The starting design is a nanobody of 115 residues, paired with a LytR/AlgR family response regulator transcription factor from Bacillus. It has no reliably predicted position on that target.

Target sequence: MNKLKVMILESDISDLYRLVNLVNSISELELVFATTRAEELLKEINTNKFDIAILDLSISNTYGFEVAEFLTINYPNVKIIFISSYIEFGIRAYKYYPEDYLVKPINVFRLNQTVKRIMSHAFNFYKSKKIVIKNKGLSKFIDIEDINYIEKKKDNTKIHLVNEEIIGAPGA

Starting nanobody: EVQLVESGGGLVQAGESLRLSCAASGSISNIFSYGWYRQPPGKQREGVAAIFRDDDTHYAESVKGRFAISKANAKNTVYLQMNSLRPEDTAVYYCKVRKNFKDYWGQGTQVTVSS

Predicted starting complex, target first:
């Protein structure tokens, strides 16, 4: 099972350690990087693949919103989870289409609910990258990334895979 | 580089008002946010108000309803209107600009509120 890779930006060191422990307690997650400084996170974003960004928000530090803006523009597939002690940031946070906005203190059940929702969407996206070929009453699933090119003849379509395998599809 | 010049500080009586100004110059395109911060005597610097480039505003709980942040884009200037001032508002007030994940700070302006 592929784990979701997580990066954390949390300006309070005590809360950062709490988040690290929470993330490490969830088997579906793999912590990639955790920091109190936005500059360090941005370097890791540009050099490592990851699936989830957990971002702290406060009035004294607007780094979380700036990182969220950067992610929505440059890494739109990354899922954003905001955390904050302040409910009033929720309206502004919505503009970044986050998966969740969690109010501190954060409990593992709330975080786990969000992770399970993200996992459900990831599985559906993975499955939607496949096409179904029906031939002689059998169904075969082909990953779109495995298709090299498609050759069309009168009554037959031949799908050439990148591994040089050829799959016939009547009619289509 | 962004350069910031604050003005408008001074000595006032409790209940009075002041308006702080912060003029930004230099490389001022794509500013993410402006902020006002303050450092009371013997205390750490704390956030007071922020305004984002889309004009959304946020305030510390201690100043809500009394302070208002605004900006004049044509002048590249951000303002802090401070009403109903209290002695505990006494501090050095700093303007901050956030651009390209970097903070730029002004030199600060003193606000003193006497009882």
């Amino acid at each position: 099972m592929n784990k979701l890779k997580v990066m954390i930006l949390e300006s309070d060191i005590s809360d950062l350690y709490r988040l690290v422990n929470l993330v490490n307690s969830i088997s579906e997650l793999e912590l990639v990087f955790a920091t109190t400084r936005a500059e360090e996170l941005l370097k890791e974003i540009n050099t490592n693949k990851f699936d989830i960004a957990i971002l702290d928000l406060s009035i004294s530090n607007t780094y979380g919103f700036e990182v969220a803006e950067f992610l929505t523009i440059n890494y739109p597939n990354v899922k954003i989870i905001f955390i904050s002690s302040y409910i009033e940031f929720g309206i502004r946070a919505y503009k970044y289409y986050p998966e969740d906005y969690l109010v501190k203190p954060i409990n593992v059940f709330r975080l786990n609910q969000t992770v399970k929702r993200i996992m459900s969407h990831a599985f559906n996206f993975y499955k939607s990258k496949k096409i179904v070929i029906k031939n002689k009453g059998l169904s075969k699933f082909i990953d779109i990334e495995d298709i090299n090119y498609i050759e069309k003849k009168k009554d037959n379509t031949k799908i050439h895979l990148v591994n040089e395998e050829i799959i016939g599809a009547p009619g289509a | 580089e962004v350069q910031l010049v604050e003005s408008g500080g001074g000595l006032v009586q409790a209940g009075e008002s002041l308006r702080l100004s912060c003029a930004a110059s230099g490389s001022i395109s794509n500013i993410f946010s402006y902020g006002w911060y303050r450092q009371p005597p013997g205390k750490q610097r704390e956030g007071v108000a922020a305004i984002f480039r889309d004009d959304d505003t946020h305030y510390a709980e201690s100043v809500k309803g009394r302070f208002a942040i605004s900006k004049a884009n044509a002048k590249n200037t951000v303002y802090l209107q401070m009403n109903s001032l209290r002695p505990e508002d006494t501090a050095v007030y700093y303007c901050k600009v956030r651009k390209n994940f970097k903070d730029y700070w002004g030199q600060g302006t003193q606000v003193t509120v006497s009882s």

All structures and binding effects here come from computation rather than measurement. Numbering runs sequentially along each chain, not by an antibody scheme. Each candidate is built on and compared with the template, the best design so far. Substitutions are always in the binder.

## Candidate 1: His58Phe and Tyr59Phe

Introducing His58Phe and Tyr59Phe into CDR2 raises predicted affinity. The binder now finds a defined position, with Phe58 against the target's Phe89 and Arg92, and Phe59 grazing target Ile59. A more hydrophobic surface probably helps, though neither substitution can be credited alone. Both enter the template.

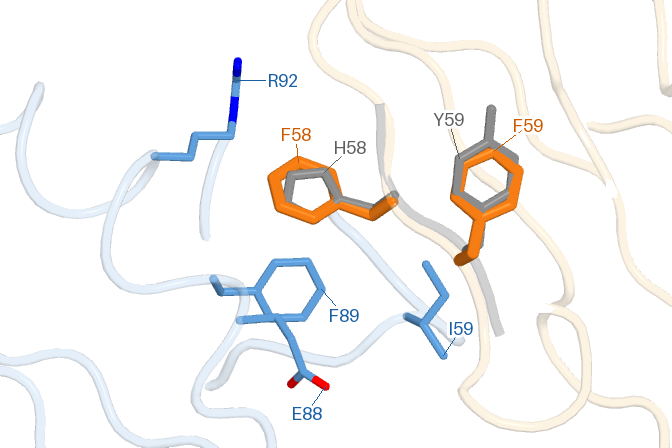
His58Phe and Tyr59Phe near target Ile59, Phe89 and Arg92, with old side chains gray, new ones orange and target residues blue. Dashes in these pictures mark polar contacts in a single prediction; the text counts only contacts that most of the models share.

## Candidate 2: Phe58Ile

The binder bearing Phe58Ile is predicted to stick better than the template. Ile58 keeps the contact with target Phe89 and trades Arg92 for Ile59. A compact, branched side chain seems to suit this hydrophobic pair, even though binder Lys64 loses its salt bridge to target Glu88. Ile58 is carried forward.

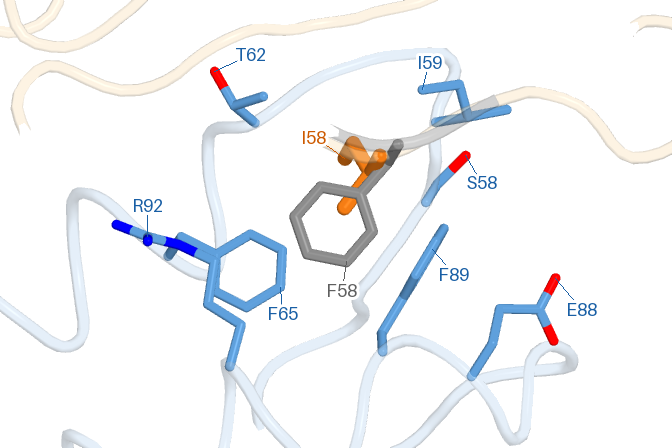
Phe58Ile with target Ile59, Phe89 and Arg92.

## Candidate 3: Ile58Asn

With Ile58Asn, predicted binding is sharply diminished, and the binder can no longer be placed reliably. Asparagine is similar in size but polar, which suggests that the target's Ile59 and Phe89 need a hydrophobic partner. Ile58 stays.

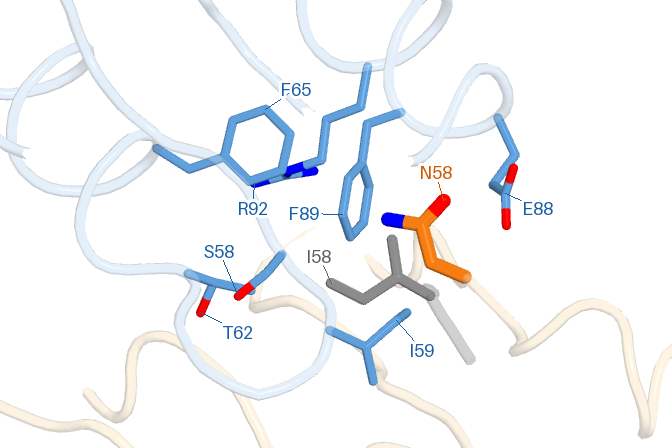
Ile58Asn with target Ile59 and Phe89.

## Candidate 4: Phe52Leu

Introducing Phe52Leu into CDR2 lowers predicted affinity. Phe52 nestles against the target's Thr62, Phe65 and Arg92, whereas leucine only brushes Phe65, Lys95 and Tyr96. Binder Thr57 gains a backbone hydrogen bond to Arg92, but binder Asp54 loses its salt bridge there. Leucine probably cannot replace the broad, flat ring, and Phe52 stays.

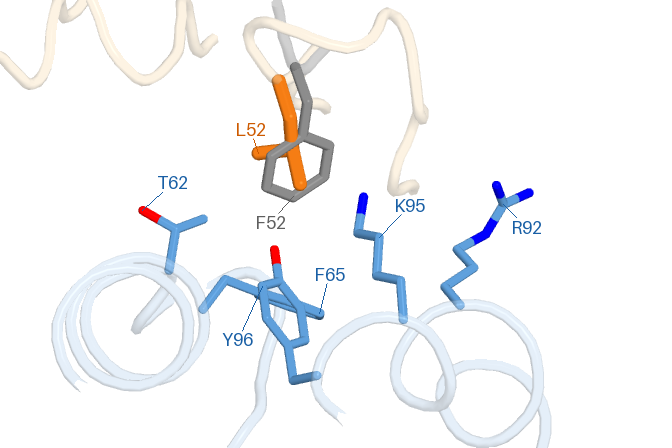
Phe52Leu with target Thr62, Phe65, Arg92, Lys95 and Tyr96.

## Candidate 5: Phe32Tyr

The binder bearing Phe32Tyr in CDR1 is expected to stick less well than the template. Phe32 lies across the target's Phe65, Glu66 and Glu69, while tyrosine retains only Glu66. The added hydroxyl may unseat the ring, a cost that the restored salt bridge from binder Lys64 to target Glu88 does not cover. Phe32 stays.

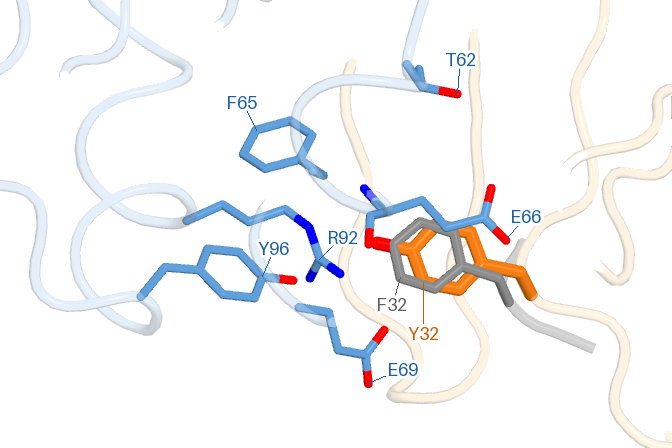
Phe32Tyr with target Phe65, Glu66 and Glu69.

## Candidate 6: Arg98Gln

With Arg98Gln in CDR3, predicted binding is enhanced. Arginine rests on target Tyr63 and forms a salt bridge with Glu66. Glutamine keeps the Tyr63 contact and hydrogen-bonds to Glu66 and to Thr62's side chain and backbone. Binder Asn100 and Asp103 also gain backbone hydrogen bonds to Glu66 and Tyr63, respectively. The shorter amide apparently lets the loop seat better, outweighing the lost charge pair. Gln98 joins the template.

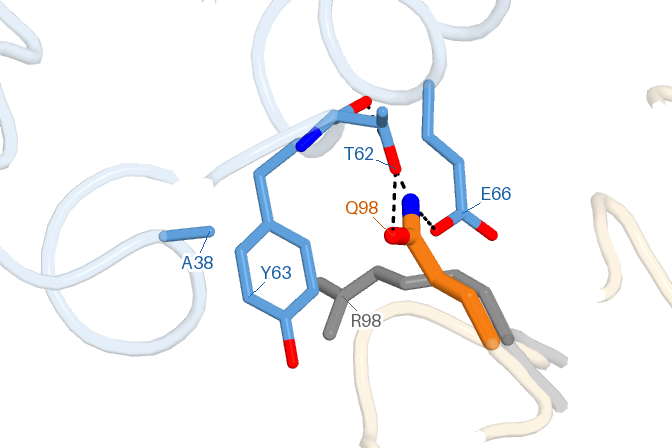
Arg98Gln with target Thr62, Tyr63 and Glu66.

## Candidate 7: Phe101Lys

Introducing Phe101Lys into CDR3 greatly lowers predicted affinity. Phe101 sits among the target's Leu42, Glu66, Val67 and Phe70, with a backbone hydrogen bond to Glu66. Lysine keeps only Leu42, and binder Asn100 also loses its bond to Glu66. A flexible, charged chain is probably a poor filler for this largely hydrophobic patch. Phe101 stays.

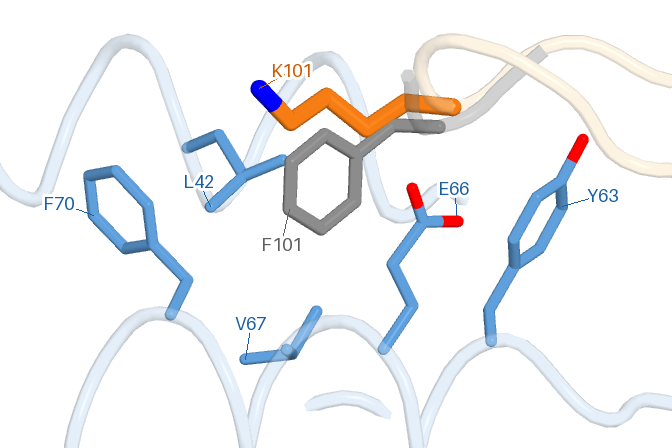
Phe101Lys with target Leu42, Glu66, Val67 and Phe70.

## Candidate 8: Phe59Arg and Asp103Ser

The binder bearing Phe59Arg and Asp103Ser is predicted to stick better than the template. Position 59 remains peripheral, skimming the target's Ile59 and Phe89 instead of Ile59 and Glu88. Ser103 preserves aspartate's hydrogen bonds to target Tyr63 but no longer presses against it. These contacts do not explain the gain, although a more positive binder may suit this glutamate-rich surface. Both substitutions are carried forward.

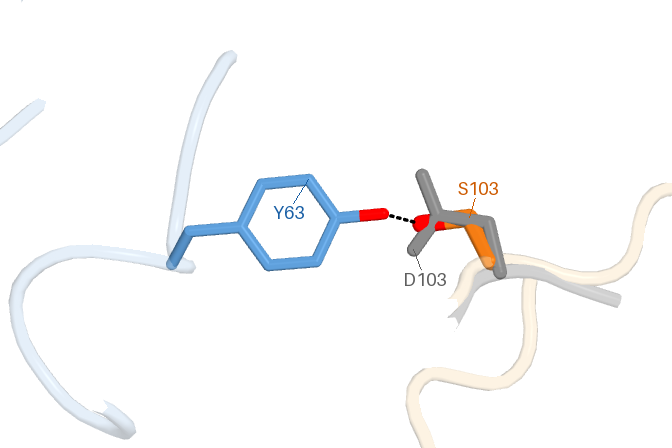
Asp103Ser with target Tyr63.

## Candidate 9: Arg53Lys and Ile58Arg

With Arg53Lys and Ile58Arg, predicted binding is severely diminished, and no dependable binding position remains. In the template, Arg53 forms a salt bridge with target Glu69, and Ile58 meets target Ile59 and Phe89. Lysine preserves the charge, so placing arginine on the hydrophobic pair is the likelier cause, but the effects are not separated. Neither is kept.

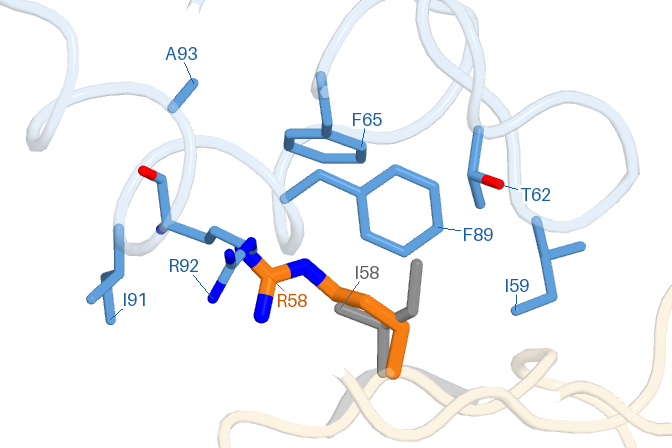
Ile58Arg, with the variant laid onto the template's pose, near target Ile59, Phe89 and Arg92.

## Candidate 10: Phe32Tyr and Phe52Tyr

Introducing Phe32Tyr and Phe52Tyr greatly lowers predicted affinity. Tyr32 loses target Glu69 but hydrogen-bonds to Tyr96, Tyr52 retains phenylalanine's partners, and binder Tyr37 gains a hydrogen bond to the backbone of target Ile59. The contacts hardly explain so large a drop, though shielding hydroxyls from water may be costly. Both phenylalanines stay.

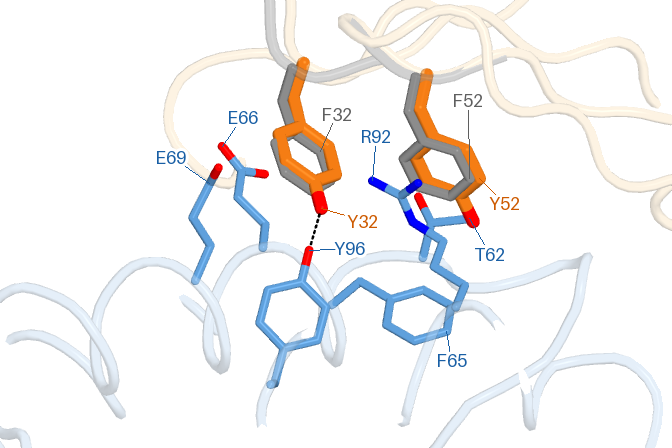
Phe32Tyr and Phe52Tyr with target Thr62, Phe65, Glu66, Glu69, Arg92 and Tyr96.

## Candidate 11: Phe52His

The binder bearing Phe52His is expected to stick far less well than the template. Histidine gives up the target's Thr62 and Phe65 and only grazes Arg92, Lys95 and Tyr96. A new salt bridge from binder Asp56 to target Lys95 does not compensate. The smaller, polar ring suggests that aromaticity alone is insufficient here. Phe52 stays.

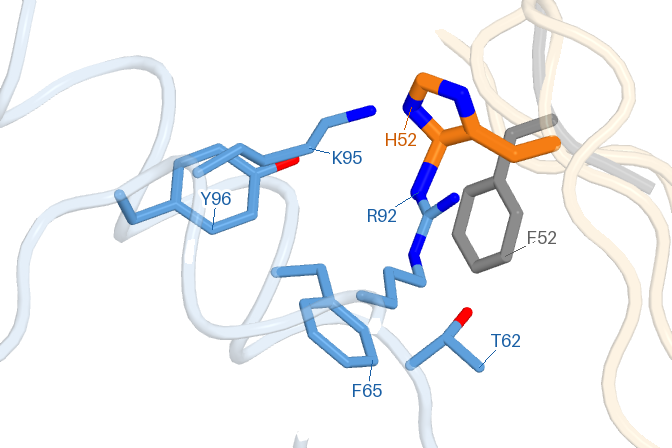
Phe52His with target Thr62, Phe65, Arg92, Lys95 and Tyr96.

## Candidate 12: Phe32Tyr and Asp56Tyr

With Phe32Tyr and Asp56Tyr, predicted binding is strongly diminished. Tyr32 hydrogen-bonds to the backbone of target Phe65 and Glu66 but again loses Glu69. Tyr56 leans on target Arg92, where aspartate formed a salt bridge. Both losses may contribute, despite new contacts from binder Ser33, Tyr37 and Lys102. The template is unchanged.

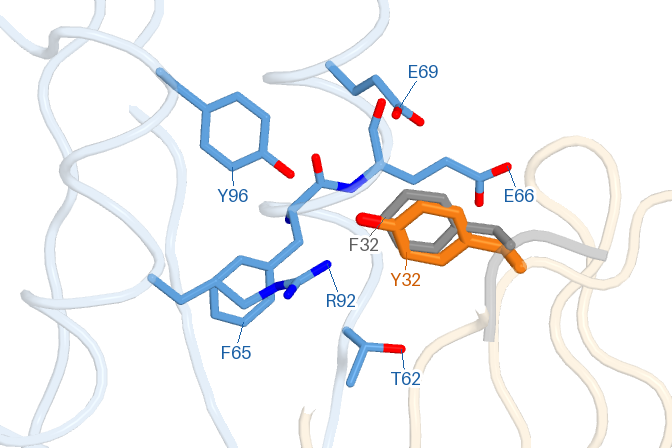
Phe32Tyr with target Phe65, Glu66 and Glu69.

## Candidate 13: Gln98Leu

Introducing Gln98Leu greatly lowers predicted affinity. Leucine still touches the target's Thr62, Tyr63 and Glu66, but cannot make glutamine's hydrogen bonds. Binder Ser103 also loses its backbone bond to Tyr63, while binder Ser33 gains a hydrogen bond to Thr62. Filling this space is apparently not enough without satisfying its polar groups. Gln98 stays.

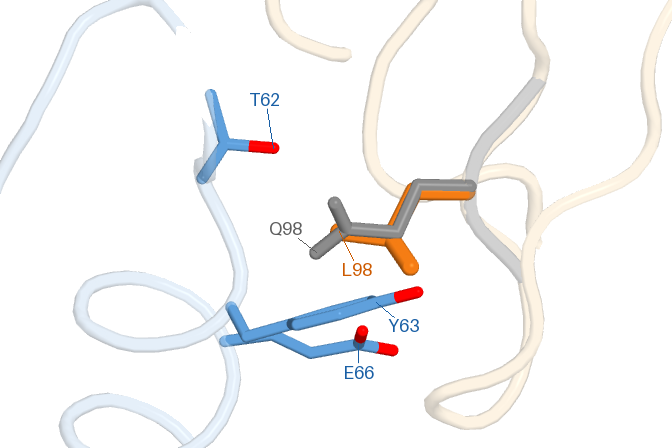
Gln98Leu with target Thr62, Tyr63 and Glu66.

## Candidate 14: Asp56Asn

The binder bearing Asp56Asn in CDR2 is predicted to stick less well than the template. The salt bridge to target Arg92 fades to a glancing contact. Binder Ile58 picks up target Phe65, and binder Lys96 hydrogen-bonds to target Thr62, without making up the loss. Since asparagine nearly matches aspartate's shape, charge is probably what matters. Asp56 stays.

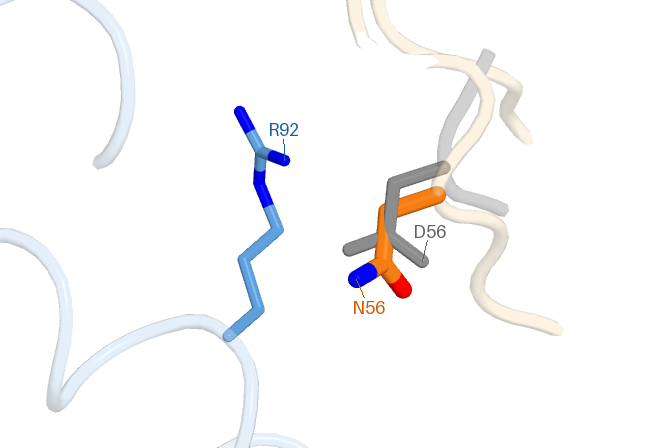
Asp56Asn with target Arg92.

## Candidate 15: Ser33Ala

With Ser33Ala in CDR1, predicted binding is roughly preserved. Serine only brushes target Thr62, and alanine makes no lasting contact, so the hydroxyl seems to contribute little. With no clear gain, the template keeps Ser33.

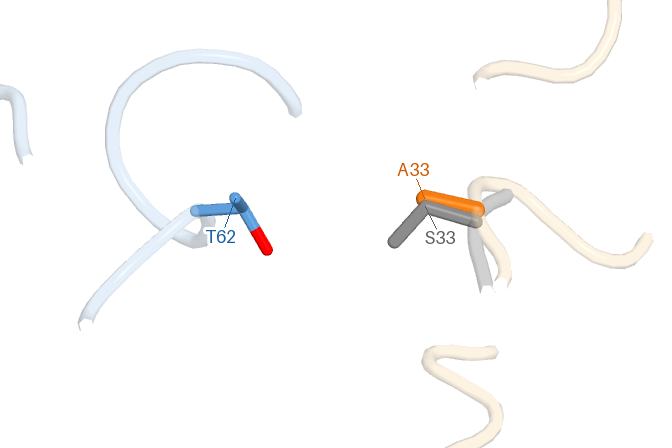
Ser33Ala with target Thr62.

## Candidate 16: Ile58His and Gln98Arg

Introducing Ile58His and Gln98Arg, both starting residues, greatly lowers predicted affinity. His58 retains target Phe89 but loses Ile59. Arg98 regains the salt bridge to target Glu66 but abandons Thr62, and binder Asn100 and Ser103 lose their backbone hydrogen bonds. Both substitutions plausibly contribute, and neither is kept.

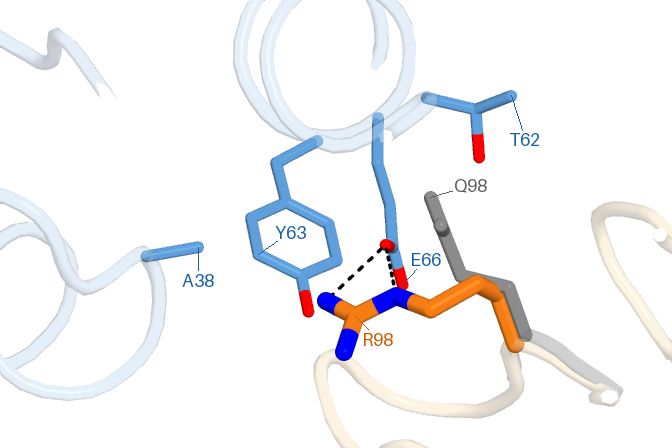
Gln98Arg, with the template laid onto the new pose, near target Thr62, Tyr63 and Glu66.

## The final design

The best design is candidate 8, which differs from the start by His58Ile, Tyr59Arg, Arg98Gln and Asp103Ser. It is predicted to bind far better, with a confidently modelled interface.

Final nanobody: EVQLVESGGGLVQAGESLRLSCAASGSISNIFSYGWYRQPPGKQREGVAAIFRDDDTIRAESVKGRFAISKANAKNTVYLQMNSLRPEDTAVYYCKVQKNFKSYWGQGTQVTVSS

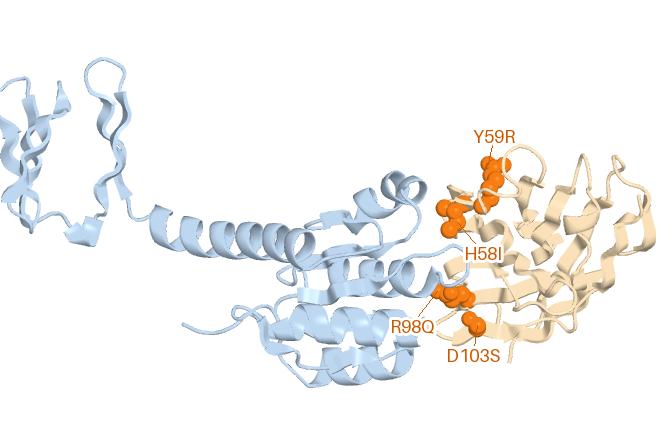
The whole final complex, with the target pale blue, the binder pale orange and side chains that differ from the start as orange spheres.

## What this target wants

The predictions favor hydrophobic side chains at four binder positions. Phe32 covers target Phe65, Glu66 and Glu69; Phe52 meets Thr62, Phe65 and Arg92; Ile58 rests against Ile59 and Phe89; and Phe101 fills the patch around Leu42, Val67 and Phe70. Every candidate adding polarity at these positions fares worse, and leucine also falls short at 52.

In CDR3, the predictions favor a neutral amide at 98, bonding to target Thr62 and Glu66, supported by backbone hydrogen bonds from positions 100, 101 and 103. In CDR2, they favor a negative charge at 56, facing target Arg92. Binder Asp54 pairs with target Arg92 and Lys95, and binder Arg53 with Glu69, though neither is tested alone. Binder positions 33 and 59 appear peripheral.

The predictions argue against arginine or leucine at 98, neutralizing Asp56, and trading a well-seated hydrophobic side chain for an extra hydrogen bond or charge.